# Mutating a nanobody against a DUF4426 protein

The target is a DUF4426 domain-containing protein from Gammaproteobacteria.

Target sequence: MRVALSILLSLCLLGTAQAEQKQRFGNYDVHYSIVNTTFLKPDVAKAYGITRGDDRFILNISVRELQADGSDVARKSEVSGTVFNLIHRKSLDFQEIDERDAIYYIAQFTADNKEMLDFTLSIKPDSSARSYKLQFNKKLYTGK

Starting nanobody, numbered sequentially along the chain: EVQLVESGGGLVQAGGSLRLSCVASGITLSNFYGAWYRQPPGNERDWVATIFLTLPIYADSVKGRFTVSRDNAKNTLYLQMNSLEPEDTATYYCWDLANEIWGQGTLVTVSS

Structure prediction before any mutation:
């Protein structure tokens, strides 16, 4: 009984490691993160066409292909998806930011304080014949 | 285990240079937002520099002297500090927004 409890606690800790904001699909790591736009300096937001606001957020997607030597490389991808707030499902408009060694897909969205949002994304790396489905949820907090 | 580890601090004379590194393990250092902060002795933690995607931003006190950069392949954030002044003496921390974690810090001492 004590051994079983220790194993369960260890497995729970391993499960929390998956909260590293990435998910692996075949040879690809898809990284995702959300930032409240009020965290951005005004000139940064302007440079990327981002509207700052307490209820405004950015979803960032980055697709990396794993290499045999343990490194990875950025891959252009077709990225699309929706956000669902238990009432409405809205499409996300992604813009690509290609900086040679890094490729980002960012979409702006809104959320109320403490709102739980469900994201469903389709990601097709240009080097892949198939699309991958990335699903996750996130509770958002406004910058007030 | 998720960690940020800063290195590259030390004792340097005024006018000197240091390069700080912040290596992430157990996470991808944010592709999105990396930042450096510093805490001077007996003072609060102050923002130093941010790199958002590819755009670097600096506090006025370090602009033109410090350069922030990121190597996504090495999961490392850098701070190049040139023309160091005694007022730059502090413990320097990197910070990752996505996981809301701090490193343990690296001490920089600039002697006059």
């Amino acid at each position: 009984m004590r051994v079983a409890l220790s194993i369960l606690l260890s497995l729970c800790l391993l499960g929390t490691a998956q909260a590293e904001q990435k998910q692996r699909f075949g040879n690809y790591d898809v990284h995702y993160s959300i930032v409240n736009t009020t965290f951005l300096k005004p000139d940064v937001a302007k440079a990327y066409g981002i509207t700052r606001g307490d209820d405004r957020f950015i979803l960032n997607i980055s697709v990396r292909e794993l290499q045999a030597d343990g490194s990875d490389v950025a891959r252009k991808s077709e990225v699309s998806g929706t956000v669902f707030n238990l009432i409405h499902r809205k499409s996300l408009d992604f813009q690509e930011i290609d900086e040679r060694d890094a490729i980002y897909y960012i979409a702006q969205f809104t959320a109320d304080n403490k709102e739980m949002l469900d994201f469903t994304l389709s990601i097709k790396p240009d080097s892949s014949a198939r699309s991958y489905k990335l699903q996750f949820n996130k509770k958002l907090y406004t910058g007030k | 285990e998720v960690q940020l580890v800063e290195s590259g601090g030390g004792l340097v004379q005024a006018g000197g240079s240091l390069r700080l590194s912040c290596v992430a393990s157990g996470i991808t250092l944010s592709n999105f937002y990396g930042a450096w902060y510093r805490q001077p002795p007996g003072n609060e933690r102050d923002w130093v520099a941010t790199i958002f995607l590819t755009l670097p931003i600096y506090a006025d006190s370090v602009k033109g002297r410090f350069t922030v950069s990121r190597d996504n392949a090495k999961n490392t954030l850098y701070l190049q500090m040139n023309s160091l002044e005694p007022e730059d003496t502090a413990t320097y921390y990197c910070w990752d927004l996505a996981n809301e974690i701090w490193g343990q810090g690296t001490l920089v001492t600039v002697s006059s």

All structures and effects here come from comparing computer predictions, and none has been measured.

## Trial 1: N99->H

N99 sits in the nanobody's CDR3 and has no reliable contacts, since the starting design cannot be placed on the target with confidence. Histidine is predicted to weaken binding. The placement stays uncertain, leaving no contacts to explain the drop.

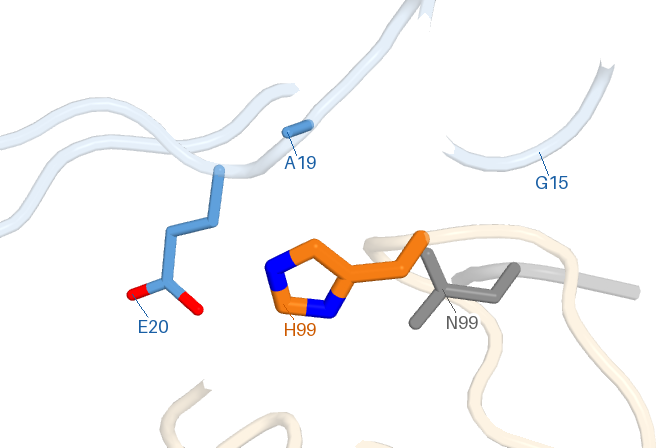
N99->H near target G15, A19 and E20, with the old side chain gray, the new one orange and target residues blue. In every panel, a dashed line is a polar contact in that particular model; the discussion ignores those that don't recur across predictions.

## Trial 2: Y33->G

Y33, in CDR1, likewise has no dependable partner. With glycine here, computed binding goes up sharply, and this design becomes the parent, the best so far on which later trials build. The nanobody now settles on the target, although G33 makes no lasting contact. Perhaps the bulky ring was in the way, or glycine lets the loop take a better shape.

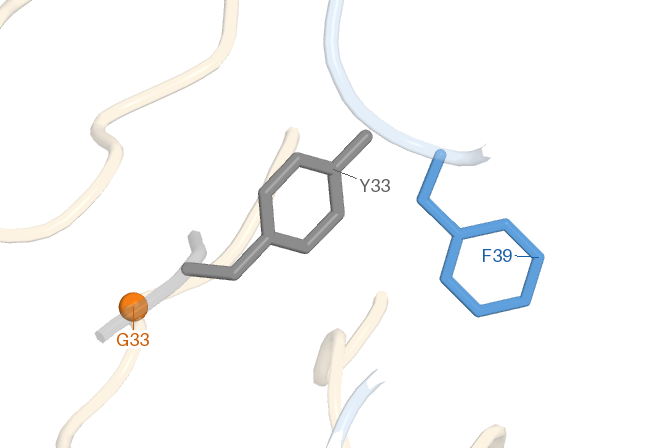
Y33->G beside target F39.

## Trial 3: F32->M, L53->F and T54->S

In the parent, CDR1's F32 rests against target S33, I34, V35, I58, L59 and N60. In CDR2, L53 meets target Y48, Y104 and I106, and T54 touches target E99. The combination is predicted to be very harmful. The nanobody no longer docks convincingly, and no single mutation can be blamed.

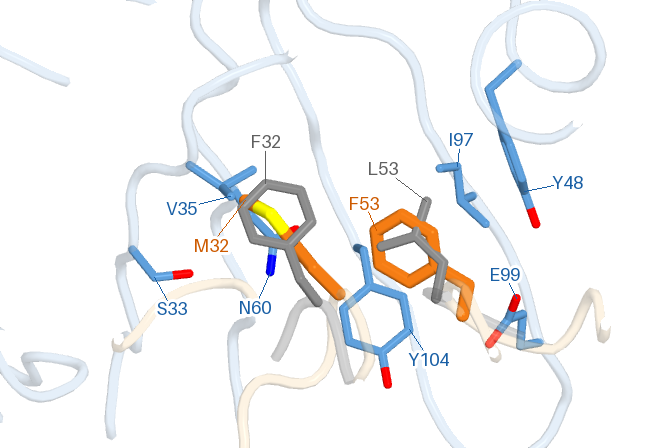
F32->M and L53->F with target S33, V35, Y48, N60, I97, E99 and Y104.

## Trial 4: L97->P

L97, in CDR3, only grazes target V35 and F39. Proline is predicted to strengthen binding greatly and joins the parent.

P97 sits firmly against both residues. Nanobody S30 gains a hydrogen bond to target S33, F32 reaches target I106, and T50 meets target F39, while N99 loses a hydrogen bond to target Q21. The compact, rigid ring probably fits this hydrophobic spot and helps seat the other loops.

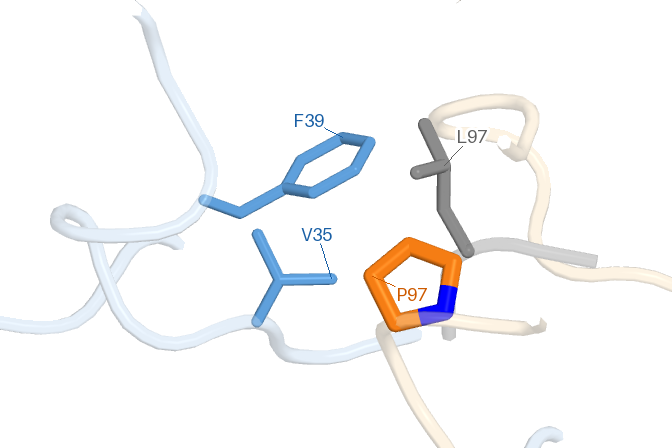
L97->P with target V35 and F39.

## Trial 5: F32->M

F32 now covers target S33, I34, V35, I58, L59, N60 and I106. With methionine alone, computed binding goes down. M32 loses target S33, L59 and I106, and nanobody L53 also slips off I106. A slim, flexible chain seems to fill this largely hydrophobic patch less well than a flat ring.

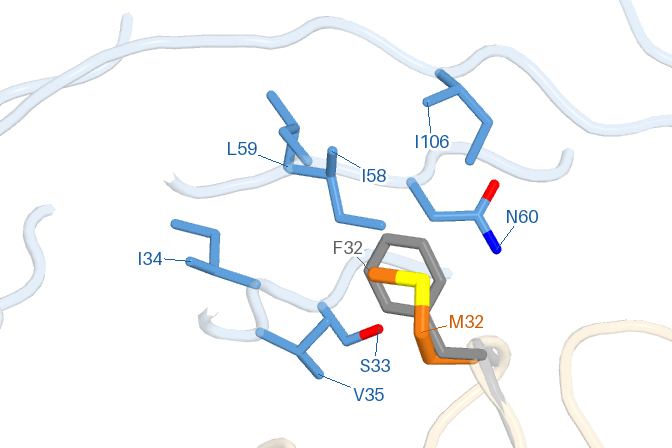
F32->M with target S33, I34, V35, I58, L59, N60 and I106.

## Trial 6: N31->E, F32->I and T54->S

CDR1's N31 hydrogen-bonds to target S33, N60 and S62 and to the backbone at H31 and N60. F32 fills its patch, and T54 hydrogen-bonds to target E99. Together, the mutations are predicted to weaken binding.

E31 still touches target H31 but hydrogen-bonds only to S62, and I32 keeps just target V35, I58 and N60. S54 bonds to target E99 and Y104, though nanobody L53 loses target Y48. The thinner CDR1 contacts are a plausible cause, but the effects cannot be separated.

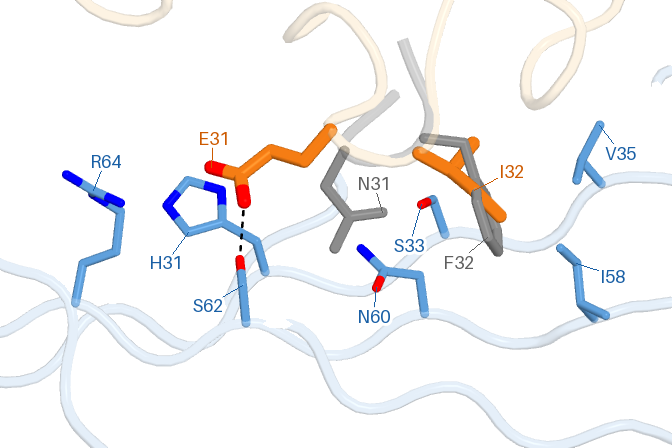
N31->E and F32->I with target H31, S33, V35, I58, N60, S62 and R64.

## Trial 7: T54->G, N99->K and E100->D

T54 bonds to target E99. In CDR3, N99 brushes target A19 and K138, and E100 has no regular partner. Computed binding goes down steeply, and the nanobody loses its defined placement. Removing the hydroxyl at 54 or putting a positive charge near target K138 could contribute, but neither is tested alone.

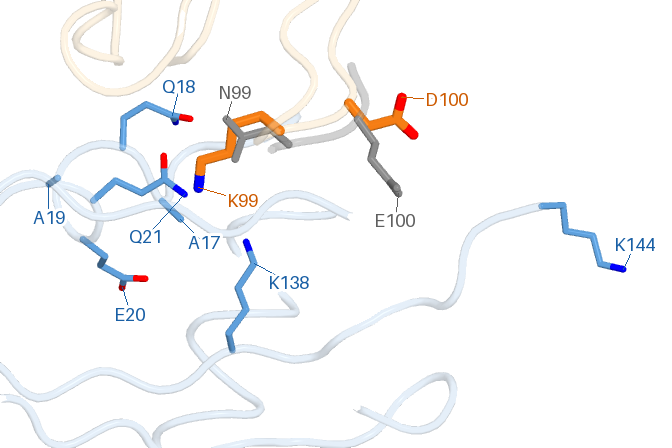
N99->K and E100->D with target A17, Q18, A19, E20, Q21, K138 and K144.

## Trial 8: L53->F

L53 nestles among target Y48, I97, Y104 and I106. On its own, phenylalanine is predicted to be very harmful. The ring keeps I97 and Y104 and picks up target E99, but leaves Y48 and I106. In CDR1, S30 loses its bond to target S33 and N31 loses target H31. The larger side chain probably fits poorly and nudges the neighboring loop out of place.

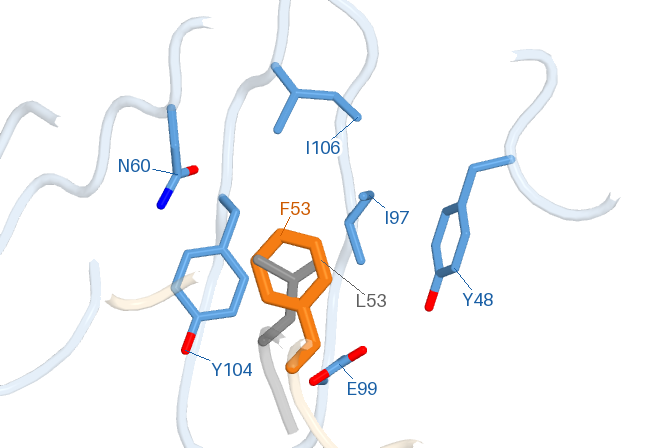
L53->F with target Y48, N60, I97, E99, Y104 and I106.

## Trial 9: N31->L, F32->Y and A98->L

N31 holds its hydrogen bond network around target N60, F32 lies in its patch, and CDR3's A98 skims target S33, I34, V35 and K138. This set is predicted to weaken binding severely.

The nanobody docks differently, with Y32 against target V44 and neither leucine in steady contact. Leucine cannot supply asparagine's side-chain hydrogen bonds, and tyrosine brings a hydroxyl to a greasy site, so either might upset the original fit.

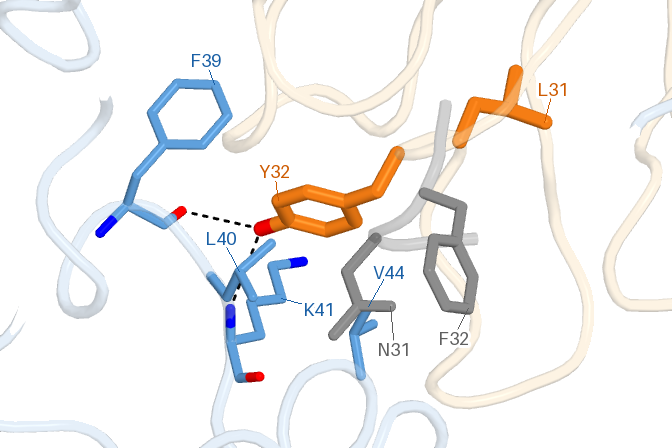
F32->Y and N31->L with target F39, L40, K41 and V44, the old binder overlaid on the new pose.

## Trial 10: N31->P

Here only N31 changes, with its bonds to target H31, S33, N60 and S62. Computed binding goes down a long way. P31 leans on target N60 and Y104 without hydrogen bonding, and the nanobody shifts, parting S30 from target S33 and T50 from target F39. Proline lacks both a polar side chain and a backbone NH, which likely matters at such a polar site.

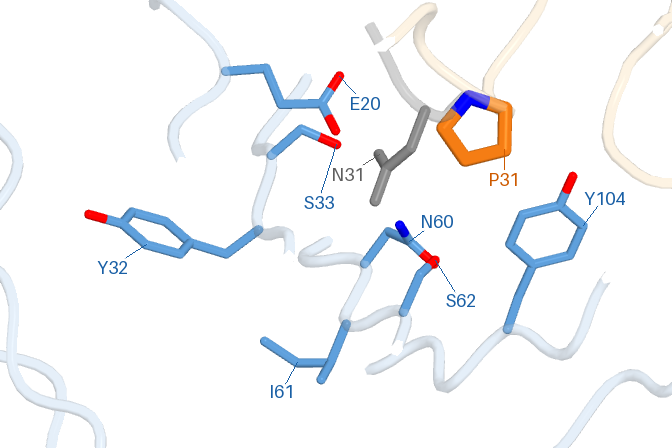
N31->P with target E20, Y32, S33, N60, I61, S62 and Y104.

## Trial 11: T54->S, I57->V and N99->S

T54 hydrogen-bonds to target E99, CDR2's I57 lies against target V44, and N99 is in faint contact with target A19 and K138. The trio is predicted to be helpful, and all three mutations pass into the parent.

S54 bonds to target E99 through its backbone as well as its side chain. V57 only brushes target K41 and V44, and S99 has no consistent contact. The added backbone bond may help, but T54->S also appeared in unsuccessful combinations and cannot be given the credit.

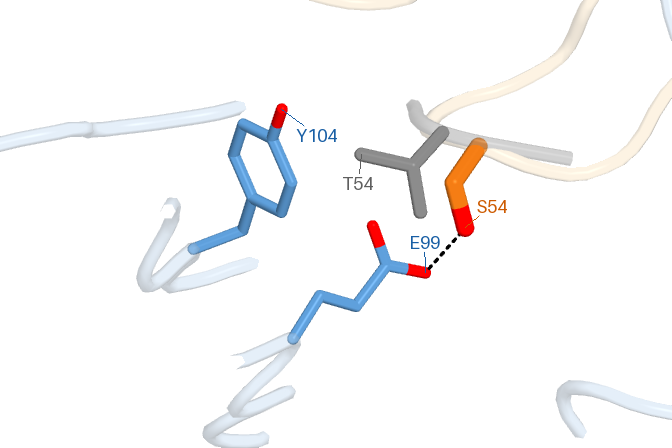
T54->S with target E99 and Y104.

## Trial 12: F52->M

F52, in CDR2, presses into target F39, L40, V44, Y48 and I58. Methionine is predicted to weaken binding drastically. No reliable docking remains, which suggests that this hydrophobic cluster needs the bulk and stiffness of the ring.

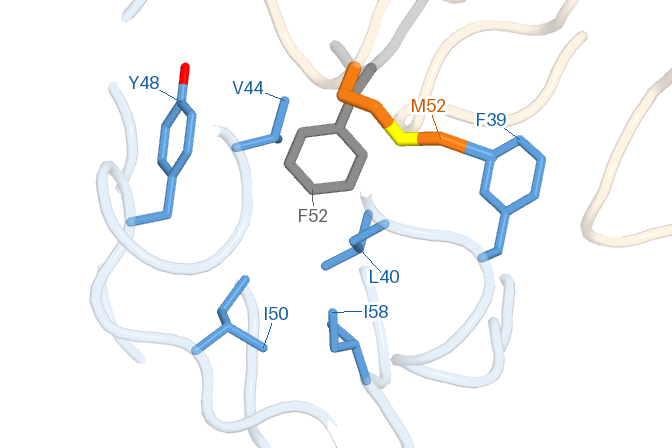
F52->M with target F39, L40, V44, Y48, I50 and I58.

## Trial 13: S30->I

S30 hydrogen-bonds to target S33. With isoleucine, computed binding goes down markedly. I30 contacts target H31 and R64, and its backbone bonds to target Y104. However, N31 loses a bond to target N60, and F32 lets go of target L59 and I106. The bigger residue appears to reposition CDR1 at its neighbors' expense.

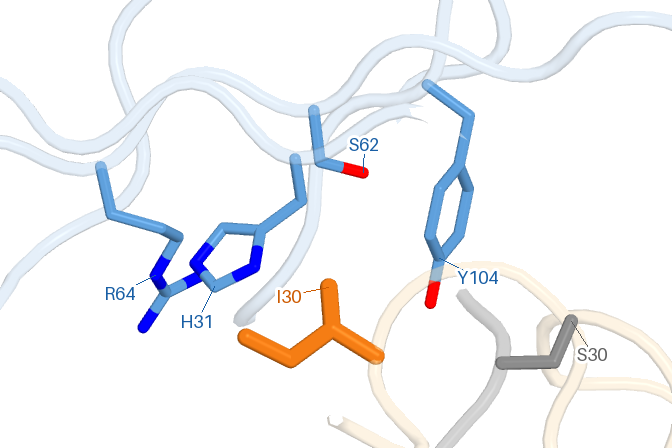
S30->I with target H31, S62, R64 and Y104, the old binder overlaid on the new pose.

## Trial 14: S30->Q, N31->Y and S54->R

In the parent, S30 bonds to target S33, N31 to target S33 and N60, and S54 to target E99. Replacing all three is predicted to be very harmful.

Q30's backbone bonds to target Y104, and Y31 to target H31 and N60. R54 forms salt bridges with target E99 and D101, though it lies near the like-charged target R100. Meanwhile, F32 loses target L59 and I106, and F52 loses target F39. The new polar contacts seem unable to repay that lost packing.

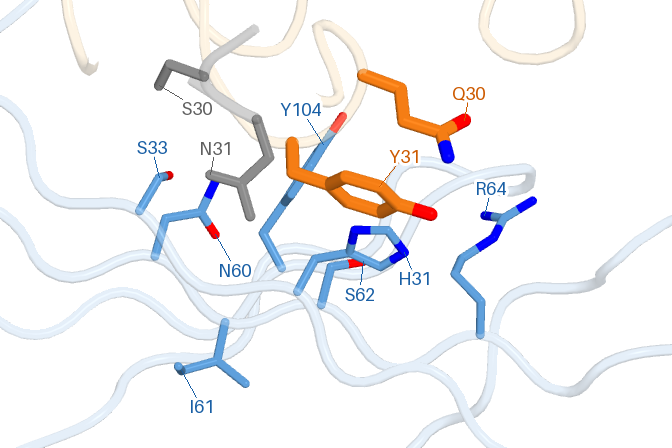
N31->Y and S30->Q with target H31, S33, N60, I61, S62, R64 and Y104.

## Trial 15: S54->D

S54 holds target E99 through side-chain and backbone hydrogen bonds. Aspartate is predicted to be harmless, with no real gain, so the parent keeps serine. D54 loses those bonds and sets its negative charge beside E99, while N31 adds a backbone bond to target S33. That gain may compensate, or the bonds at 54 may simply matter little.

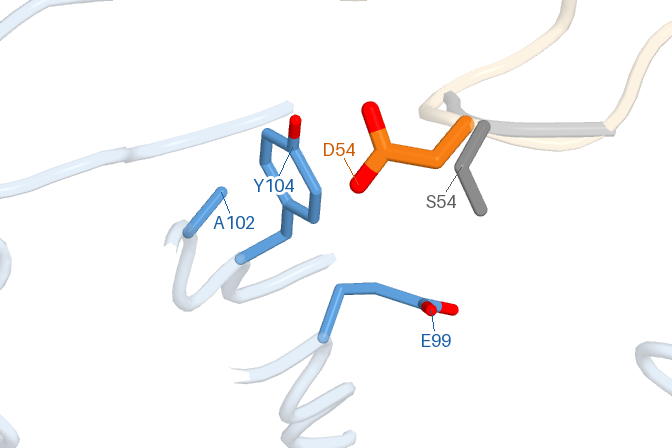
S54->D with target E99, A102 and Y104.

## Trial 16: S30->T

Threonine adds just a methyl group to S30, the partner of target S33. The mutation is predicted to weaken binding greatly. T30 keeps a hydroxyl but loses that bond, and its backbone bonds to target Y104 instead. N31 loses its bond to the target N60 backbone, and F32 again leaves target L59 and I106. Isoleucine and glutamine showed a similar pattern, suggesting there is little room for anything beyond serine.

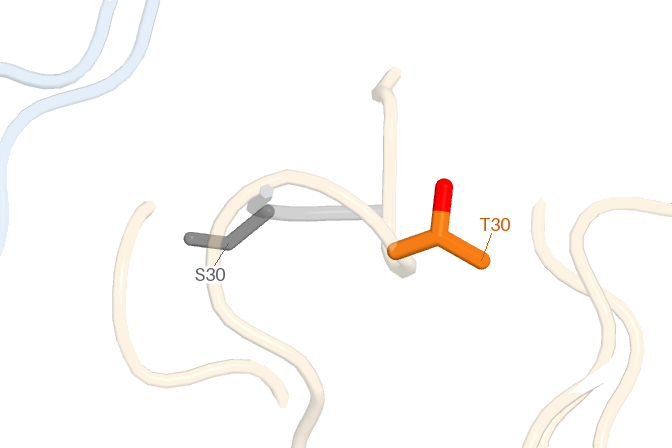
S30->T with the old binder overlaid on the new pose and no target residue near enough to draw.

## Trial 17: W95->I

W95, at the base of CDR3, rests on target F39. Isoleucine leaves computed binding about the same, and the parent stays. I95 makes no steady contact, while nanobody I27 gains one with target Q21. The tryptophan may be dispensable because T50, F52 and P97 also cover target F39.

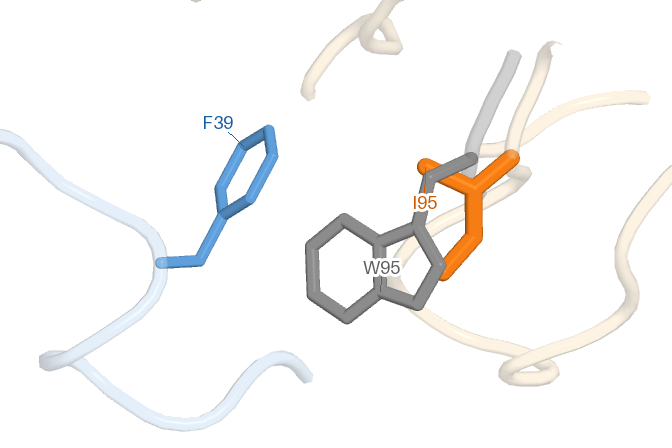
W95->I beside target F39.

## The final design

The best design comes from trial 11 and carries Y33->G, T54->S, I57->V, L97->P and N99->S. It has a confidently modelled interface and is predicted to bind far more strongly than the start.

Final sequence: EVQLVESGGGLVQAGGSLRLSCVASGITLSNFGGAWYRQPPGNERDWVATIFLSLPVYADSVKGRFTVSRDNAKNTLYLQMNSLEPEDTATYYCWDPASEIWGQGTLVTVSS

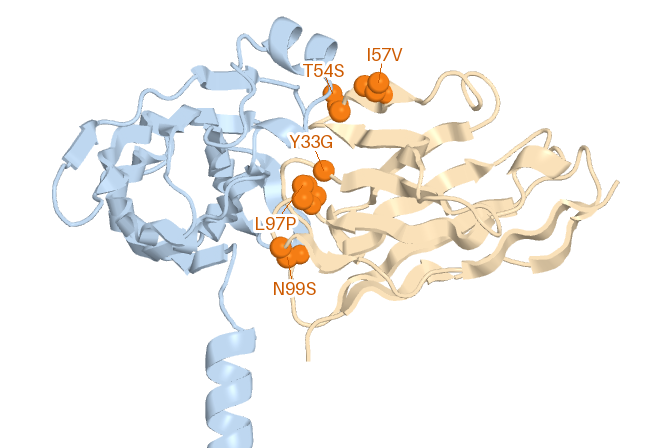
The final complex, with the target pale blue, the nanobody pale orange and side chains that differ from the start as orange spheres.

## What this target wants

The predictions favor a hydrophobic core of closely fitted side chains. Nanobody F32 covers the patch around target V35, I58 and I106, F52 meets the cluster around target F39 and Y48, and L53 fits beside target Y48, I97, Y104 and I106. Proline at 97 adds packing against target V35 and F39, and glycine is much preferred to tyrosine at 33.

Beside that core, the predictions favor small polar residues, with S30 and N31 hydrogen-bonding around target S33 and N60. Position 54 accepts serine or aspartate, and position 95 can do without its ring.

The changes to avoid are methionine at 32 or 52, phenylalanine at 53, proline at 31 and larger side chains at 30. In these models, new contacts rarely make up for disturbing the fit of CDR1 or the aromatic anchors.